# Reading a Nanobody Interface on RuvA, One Swap at a Time

The target is RuvA, a subunit of the Holliday junction branch migration complex, here from a Cloacimonadota bacterium. RuvA works with the RuvB motor to move DNA junctions during recombination and repair.

The binder is a nanobody, a single antibody domain that reaches its target mostly through three loops, CDR1, CDR2 and CDR3. The site poses a mixed chemical problem: greasy side chains lie among positively and negatively charged ones, so a binder must bury oily surface without leaving charges unanswered.

Target sequence: MVDYVKGKIVHKSPTSVVVEIGGFGIKVNIPISTSESIGNEGEGVKLLTFITIKNEELNLYGFATLNEKELFRKLVSVQGIGAKTALRILSETLVETFERAVVEEDMNTLTSIHGIGPKTAKRIMFELKEEIKEALPIAQIPPIKKEAISGLVSLGFKATKARELVERVLKEKKIDTLEELIKETLKGV

Starting nanobody sequence: QVQLVESGGGLVQAGGSLRLSCVVSGSIFGVLVNGWYRQAPGKQRELVAAIYSDGGTHYVDSVKGRFTISKDNAKKTVYLQMNSLKPEDTADYFCNLLQRDDGLVSVWGQGTQVTVSS

Folding the sequences together gives this model.
Amino acid sequence: MVDYVKGKIVHKSPTSVVVEIGGFGIKVNIPISTSESIGNEGEGVKLLTFITIKNEELNLYGFATLNEKELFRKLVSVQGIGAKTALRILSETLVETFERAVVEEDMNTLTSIHGIGPKTAKRIMFELKEEIKEALPIAQIPPIKKEAISGLVSLGFKATKARELVERVLKEKKIDTLEELIKETLKGV
Amino acid sequence: QVQLVESGGGLVQAGGSLRLSCVVSGSIFGVLVNGWYRQAPGKQRELVAAIYSDGGTHYVDSVKGRFTISKDNAKKTVYLQMNSLKPEDTADYFCNLLQRDDGLVSVWGQGTQVTVSS
Repeated sequence: MVDYVKGKIVHKSPTSVVVEIGGFGIKVNIPISTSESIGNEGEGVKLLTFITIKNEELNLYGFATLNEKELFRKLVSVQGIGAKTALRILSETLVETFERAVVEEDMNTLTSIHGIGPKTAKRIMFELKEEIKEALPIAQIPPIKKEAISGLVSLGFKATKARELVERVLKEKKIDTLEELIKETLKGV
Repeated sequence: QVQLVESGGGLVQAGGSLRLSCVVSGSIFGVLVNGWYRQAPGKQRELVAAIYSDGGTHYVDSVKGRFTISKDNAKKTVYLQMNSLKPEDTADYFCNLLQRDDGLVSVWGQGTQVTVSS
């Protein structure tokens, strides 16, 4: 129904954003990682969206990337996983890290997410493993690291230098968001 | 679709000041960093200053205390105030925008020349 929204940010919190479109303010529920990746109030935004109806309430969920939206859709299809838990998964881990953990049956990674116990993790693996496996590329590199390196290369750093800078930050600090990784890497320049 | 246009460069005597402007046009999405970079003749392009989405800033050591990066969201403009200019600051200055739009996308301006005479 609503595939995306594109407009001006008029209010932003860690878990939601109000996007103004043609005189309408549309509240969109977002992962914390998405809130950290989009601009501030007054700036434009495009969010890929997913709509749900629960208890006669219409809820709109938004994501920065298609991979995030598709994982959300897959997660809410699993019995016992609602939108709140799916947002938590997307807030606490990268899509690619989560999908790899599902395919490789990495219980430690899956159960490290708040609200995901062994029973829920097994259900996720049982219901989603084959669908995720069919979608994964043959070669896989951790996406936040790869994206950060690519971002630095686009800023004019040589690929070897970009890799070195990103790897140094990741070795010294636990960083879960692309935005923070870029920020910390640029501080060492 | 995003375009950046720099202005404010020129010839200035050592010890002088210039303010560079970078006007951003088009639709911007998920801006992570606005930055100013410079490239002196025969040298690689280097970061000068950055301003993040949360308003935090970073400066390289050679300009710290002399240059100030700022932005005006209403005007969609990023500024670089350059004070106490030195001949070593002579370079082409480039504005950059790093944004998240289905991956990280970098957009560069065409640059503005700053020449500092002794």

Residues are numbered sequentially along each chain, not by an antibody scheme. Every structure here is a computed model, and the effect of each swap was inferred from how a structure prediction model rated the interface, not from a laboratory measurement.

On the target, L155, L178, I182, L186 and V189 supply the greasy surface, K183 and K187 the positive charge, and E147 and E179 the negative charge. In the starting model, binder L98 and L104 in CDR3 covered much of the greasy part, while D54 in CDR2 formed a salt bridge with target K183. Each design below changed the working design, meaning the best one so far.

## 1. Y52F

Adding Y52F to the starting binder was predicted to make binding tighter. Position 52 is in CDR2, where Y52 packed against target K183. F52 kept that contact and also reached L186. Losing the hydroxyl makes the ring less polar, which probably suits a leucine neighbor. Y52F was carried forward.

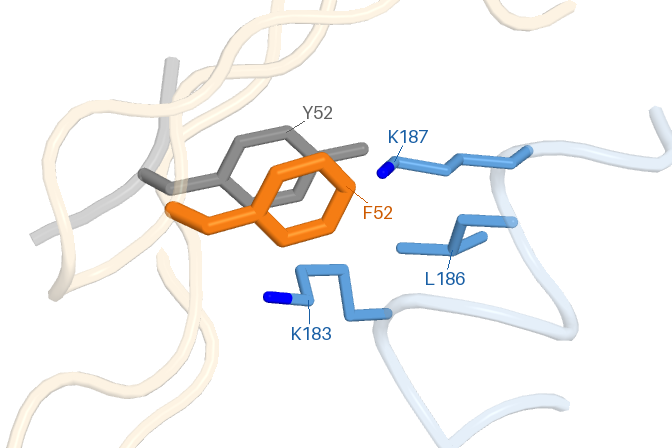
Y52F beside target residues K183, L186 and K187, with the old side chain in gray, the new one in orange and the target in blue. Here and below, any dashes link polar atoms that lie close in one sampled model; some don't hold up in repeat predictions, and the text doesn't count them.

## 2. L32F

For the binder carrying L32F, the predicted association with the target was on par with the working design. L32, in CDR1, rested on target E179. F32 spread further, touching S37, L178, E179 and I182. Those added contacts brought no predicted gain, and the model does not show why. The working design kept L32.

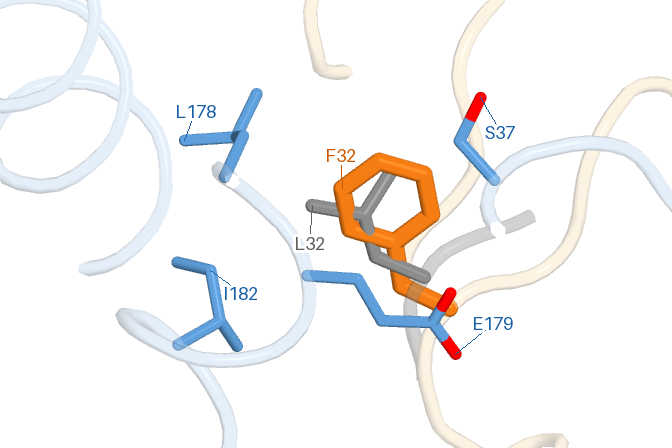
L32F beside target residues S37, L178, E179 and I182.

## 3. R100Y

Predicted affinity for the target after R100Y was essentially unchanged. R100, in CDR3, made only marginal contact with target T65, E147 and L178. Y100 packed on L178 as the modelled pose shifted. An aromatic ring can reasonably sit on a leucine, but here it replaced little and gained little. R100 stayed.

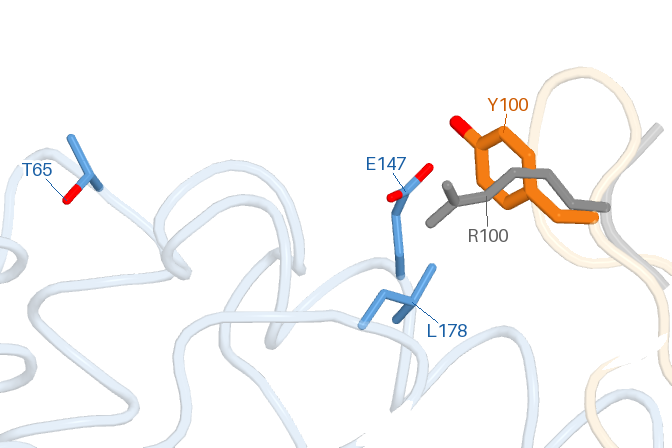
R100Y beside target residues T65, E147 and L178.

## 4. L98I

The grip of the L98I variant on the target was predicted to loosen severely. L98, in CDR3, packed against target L155 and I182. With I98 the model gave no pose reliable enough to read contacts from. Both side chains are equally greasy, so the difference may lie in shape, since isoleucine branches closer to the backbone. L98 was retained.

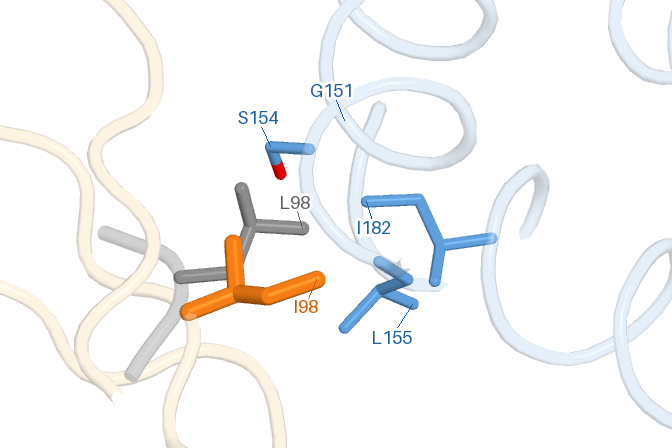
L98I beside target residues G151, S154, L155 and I182.

## 5. V31S + L104F + S106G

Adding V31S + L104F + S106G to the working design was predicted to make binding weaker. V31, in CDR1, had no steady contact with the target, and neither did S31. In CDR3, L104 had packed on target G151 and L178; F104 touched E147 and L178 instead. S106 had used its side chain to hydrogen-bond to the backbone of target S154 and had also packed there. G106 kept only a hydrogen bond from its own backbone.

The pose shifted, and binder L98 gained a contact with G151. Losing the side chain at 106 may have hurt, but the three swaps cannot be separated. None was kept.

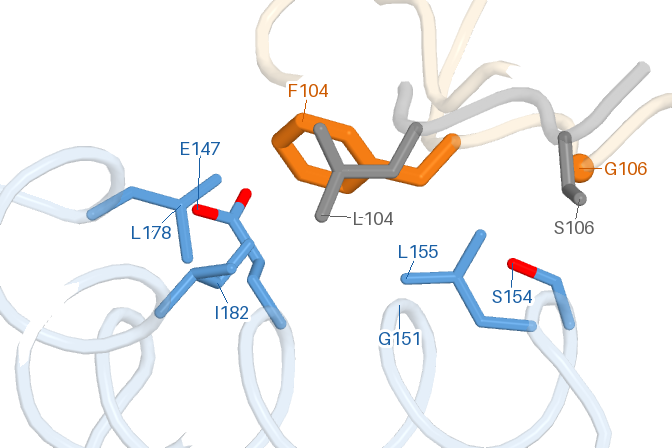
L104F and S106G beside target residues E147, G151, S154, L155, L178 and I182.

## 6. L32F + D102G + S106A

For the binder carrying L32F + D102G + S106A, predicted association with the target was favored over the working design. F32 packed on target L178, E179 and I182, where L32 had touched only E179. D102, in CDR3, had no steady contact before or after becoming glycine. S106 gave up its side-chain hydrogen bond to the S154 backbone, but A106 made one through its own backbone and packed on both S154 and L155. L98 also gained contact with G151.

The small, nonpolar alanine plausibly suits L155. Still, L32F alone had made no difference, and the shares of the other two swaps are unknown. All three joined Y52F in the working design.

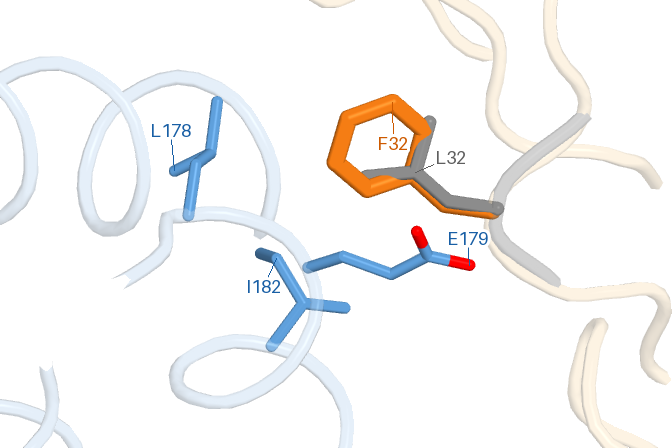
L32F beside target residues L178, E179 and I182.

## 7. F52D + S53N

Predicted affinity for the target after F52D + S53N was greatly reduced. Both positions are in CDR2. F52 had packed on target K183, L186 and K187, and S53 had hydrogen-bonded to E179. The variant had no trustworthy pose, so its new contacts are unknown. Aspartate could in principle attract the lysines, but it cannot replace a greasy ring against L186, a likely part of the loss. The effect of S53N was not isolated. F52 and S53 remained.

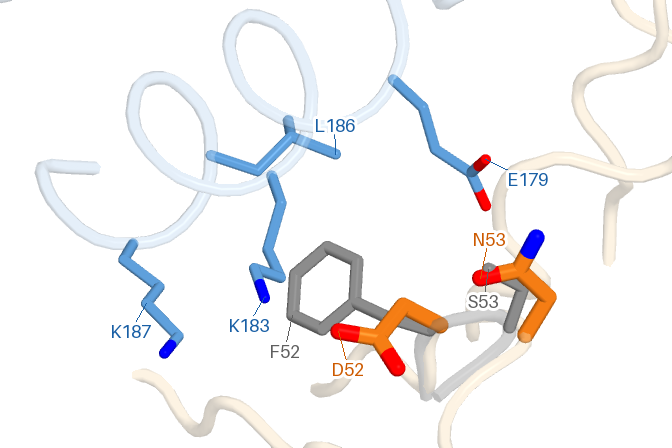
F52D and S53N, laid onto the earlier design's pose, beside target residues E179, K183, L186 and K187.

## 8. F52Q

The grip of the F52Q variant on the target was predicted to loosen severely. This swap tested position 52 by itself, again replacing the ring that covered target K183, L186 and K187. No reliable pose emerged. Glutamine is polar and uncharged, so it offers neither an aromatic face nor a greasy one, which probably explains the loss. F52 stayed.

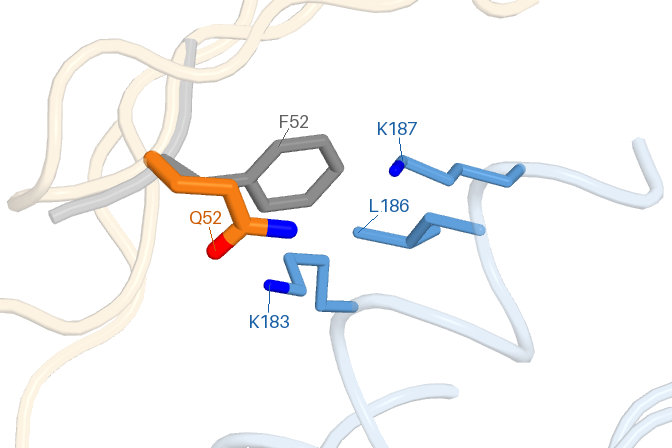
F52Q, laid onto the earlier design's pose, beside target residues K183, L186 and K187.

## 9. Q99R

Adding Q99R to the working design was predicted to make binding no different. Q99, in CDR3, had no steady contact with the target, and R99 found none either. The pose shifted, and neighboring binder residue R100 came to rest on target E96. A new positive charge that meets no partner would be expected to matter little. Q99 was kept.

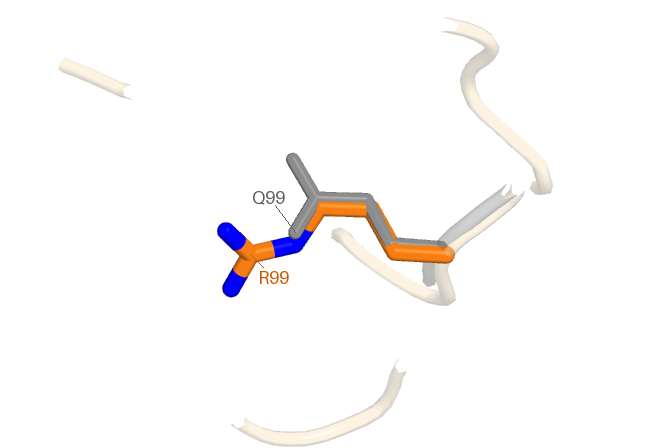
Q99R, with the old binder laid onto the new pose and no target residue close enough to be drawn.

## 10. F32H + V33Y + F52L

For the binder carrying F32H + V33Y + F52L, predicted association with the target was strongly disfavored relative to the working design. In CDR1, F32 had covered target L178, E179 and I182, and V33 had packed on L186. In CDR2, F52 had covered K183, L186 and K187. No dependable pose remained. Histidine is more polar than phenylalanine, a possible mismatch with L178 and I182, but the three swaps came together and the blame cannot be divided. All were dropped.

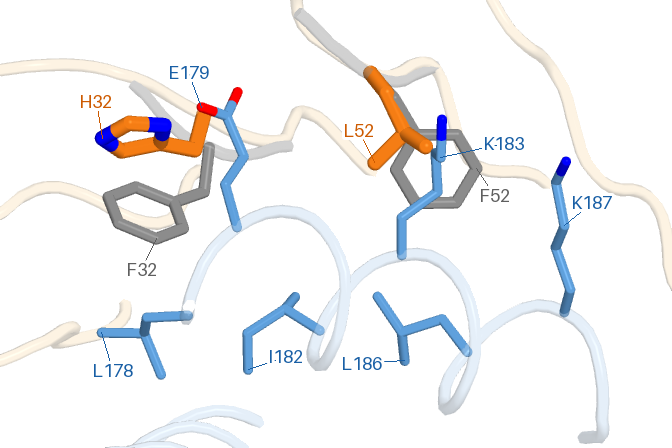
F32H and F52L, laid onto the earlier design's pose, beside target residues L178, E179, I182, K183, L186 and K187.

## 11. F52W + L98Y + A106E

Predicted affinity for the target after F52W + L98Y + A106E was greatly reduced. F52 had packed on target K183, L186 and K187; L98 on G151, L155 and I182; and A106 on S154 and L155, with a backbone hydrogen bond to S154. The model lost any confident placement. Glutamate's size and charge look ill suited to the spot A106 filled beside L155, though no single swap can be held responsible. The working design was unchanged.

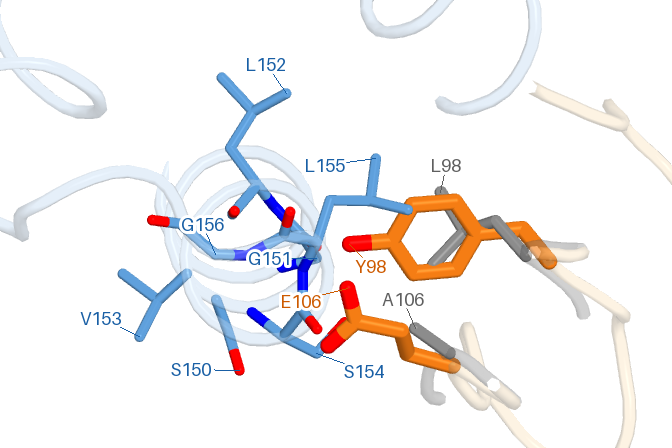
L98Y and A106E, laid onto the earlier design's pose, beside target residues S150, G151, L152, V153, S154, L155 and G156.

## 12. L98I + L104I + V105Q

The grip of the L98I + L104I + V105Q variant on the target was predicted to loosen severely. All three positions are in CDR3. I98 kept target L155 and I182 but lost G151; I104 kept G151 and L178 but lost I182. V105 had only grazed S154, and Q105 had no steady contact.

The pose shifted, and contacts disappeared elsewhere: V33 with L186, L47 with V189, and A106 with L155. L98I had also failed alone, so the leucine's shape may matter, but the other two swaps remain untested separately. None was kept.

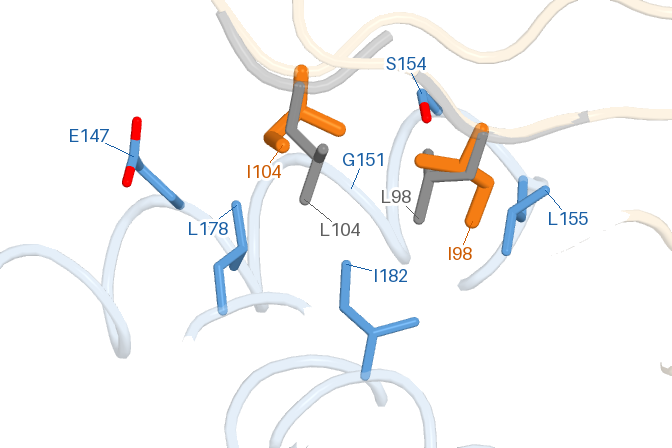
L98I and L104I, with the old binder laid onto the new pose, beside target residues E147, G151, S154, L155, L178 and I182.

## 13. I28T + R100Y

Adding I28T + R100Y to the working design was predicted to make binding tighter. I28, in CDR1, had no steady contact, and neither did T28. R100 had by now formed a salt bridge with target E147. Y100 exchanged it for a hydrogen bond to E147 and packing on both E147 and L178, while A106 lost its contact with L155.

Tyrosine can pair a polar group with a greasy ring, which plausibly suits an acid beside a leucine. Yet R100Y alone had changed nothing in the starting background, so the gain cannot be assigned to either swap. Both were carried forward.

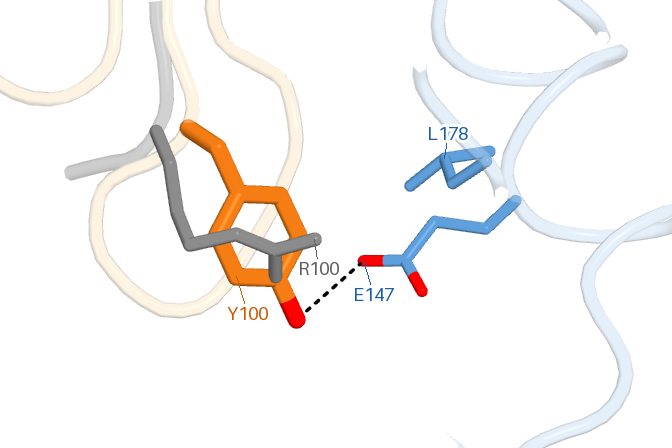
R100Y, with the old binder laid onto the new pose, beside target residues E147 and L178.

## 14. S27H + V33Y + D54W

For the binder carrying S27H + V33Y + D54W, predicted association with the target was strongly disfavored relative to the working design. S27, in CDR1, had no steady contact. V33 had packed on target L186, and D54, in CDR2, had held K183 in a salt bridge. No reliable pose was left to inspect. Tryptophan cannot replace aspartate's negative charge, a likely contributor, though the swaps were not tested apart. All three were rejected.

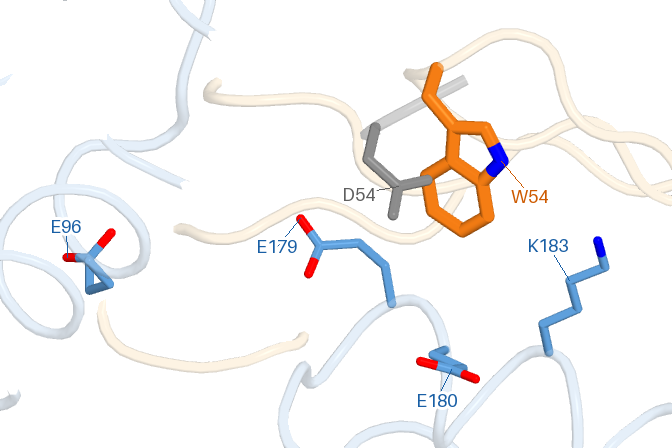
D54W beside target residues E96, E179, E180 and K183.

## 15. F32G

Predicted affinity for the target after F32G was greatly reduced. F32 had packed on target L178, E179 and I182, whereas G32 only brushed E179. As the pose shifted, V31 and S53 gained contacts with E179, and V33 moved from L186 to I182. F52 lost K187, and Y100 lost its packing on E147. Glycine has no side chain to cover the greasy patch, the likeliest source of the loss. F32 stayed.

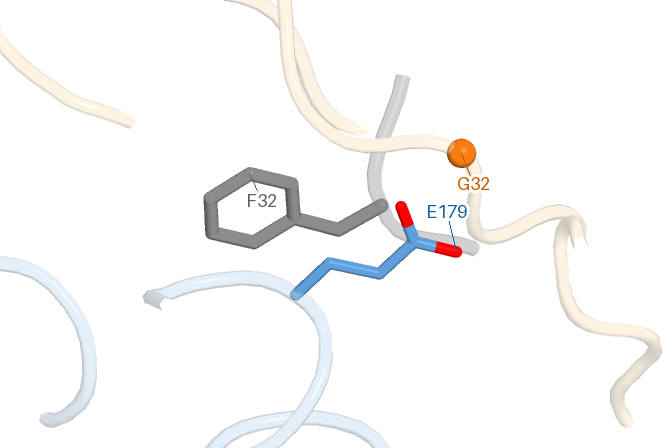
F32G, with the old binder laid onto the new pose, beside target residue E179.

## 16. D101T

The grip of the D101T variant on the target was predicted neither to tighten nor to loosen. D101, in CDR3, had only skimmed target K46, and T101 made no steady contact. The pose shifted and Y100 lost its hydrogen bond to E147, yet the prediction held level; the contacts do not explain why. D101 was retained.

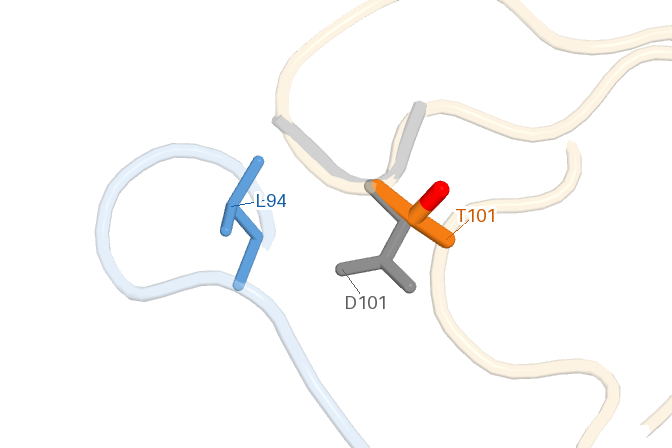
D101T, with the old binder laid onto the new pose, beside target residue L94.

## The best design and what this target wants

The best design overall was the one from the thirteenth round, carrying I28T + L32F + Y52F + R100Y + D102G + S106A. It was predicted to bind far better than the start, although confidence in its modelled interface is only moderate.

Final nanobody sequence: QVQLVESGGGLVQAGGSLRLSCVVSGSTFGVFVNGWYRQAPGKQRELVAAIFSDGGTHYVDSVKGRFTISKDNAKKTVYLQMNSLKPEDTADYFCNLLQYDGGLVAVWGQGTQVTVSS

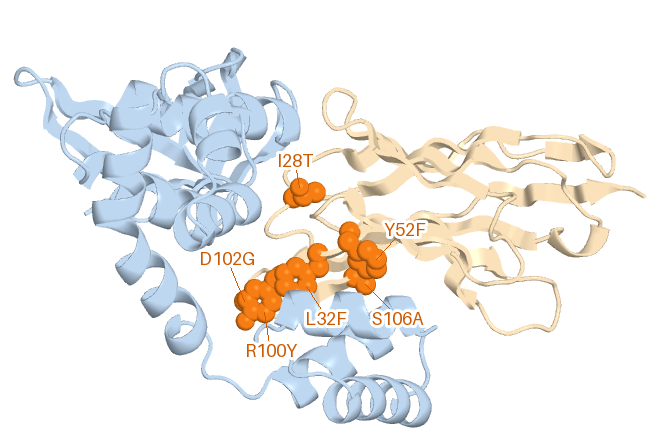
The whole final complex, with the target in pale blue, the binder in pale orange and the side chains that differ from the start as orange spheres.

The predictions favor a greasy core flanked by matched polar contacts. At binder position 52, they favor an aromatic ring over target K183, L186 and K187: phenylalanine beat tyrosine, and glutamine alone was far worse. Leucine and tryptophan there were tried only in failed combinations, so they remain unresolved. Position 32 needs a side chain with greasy bulk near L178 and I182. Leucine and phenylalanine were level when compared directly, while glycine was far worse.

At position 98, the predictions favor leucine against L155 and I182, since isoleucine failed alone and again in company. L104 is best left in place, though its replacements were never tested singly. Position 106 appears to favor something small beside S154; alanine came in with a winning set, while glycine and glutamate appeared in losing ones.

For the charged rim, keeping D54 opposite K183 is sensible, and tyrosine at 100 can engage both E147 and L178, but neither role was isolated. V33, against L186, is also safer kept, as tyrosine there appeared only in failed sets. Positions 99 and 101 tolerated the single swaps tried, so they offer little leverage on this evidence. Above all, the predictions warn against removing the greasy side chains at 32 and 52, or reshaping the one at 98.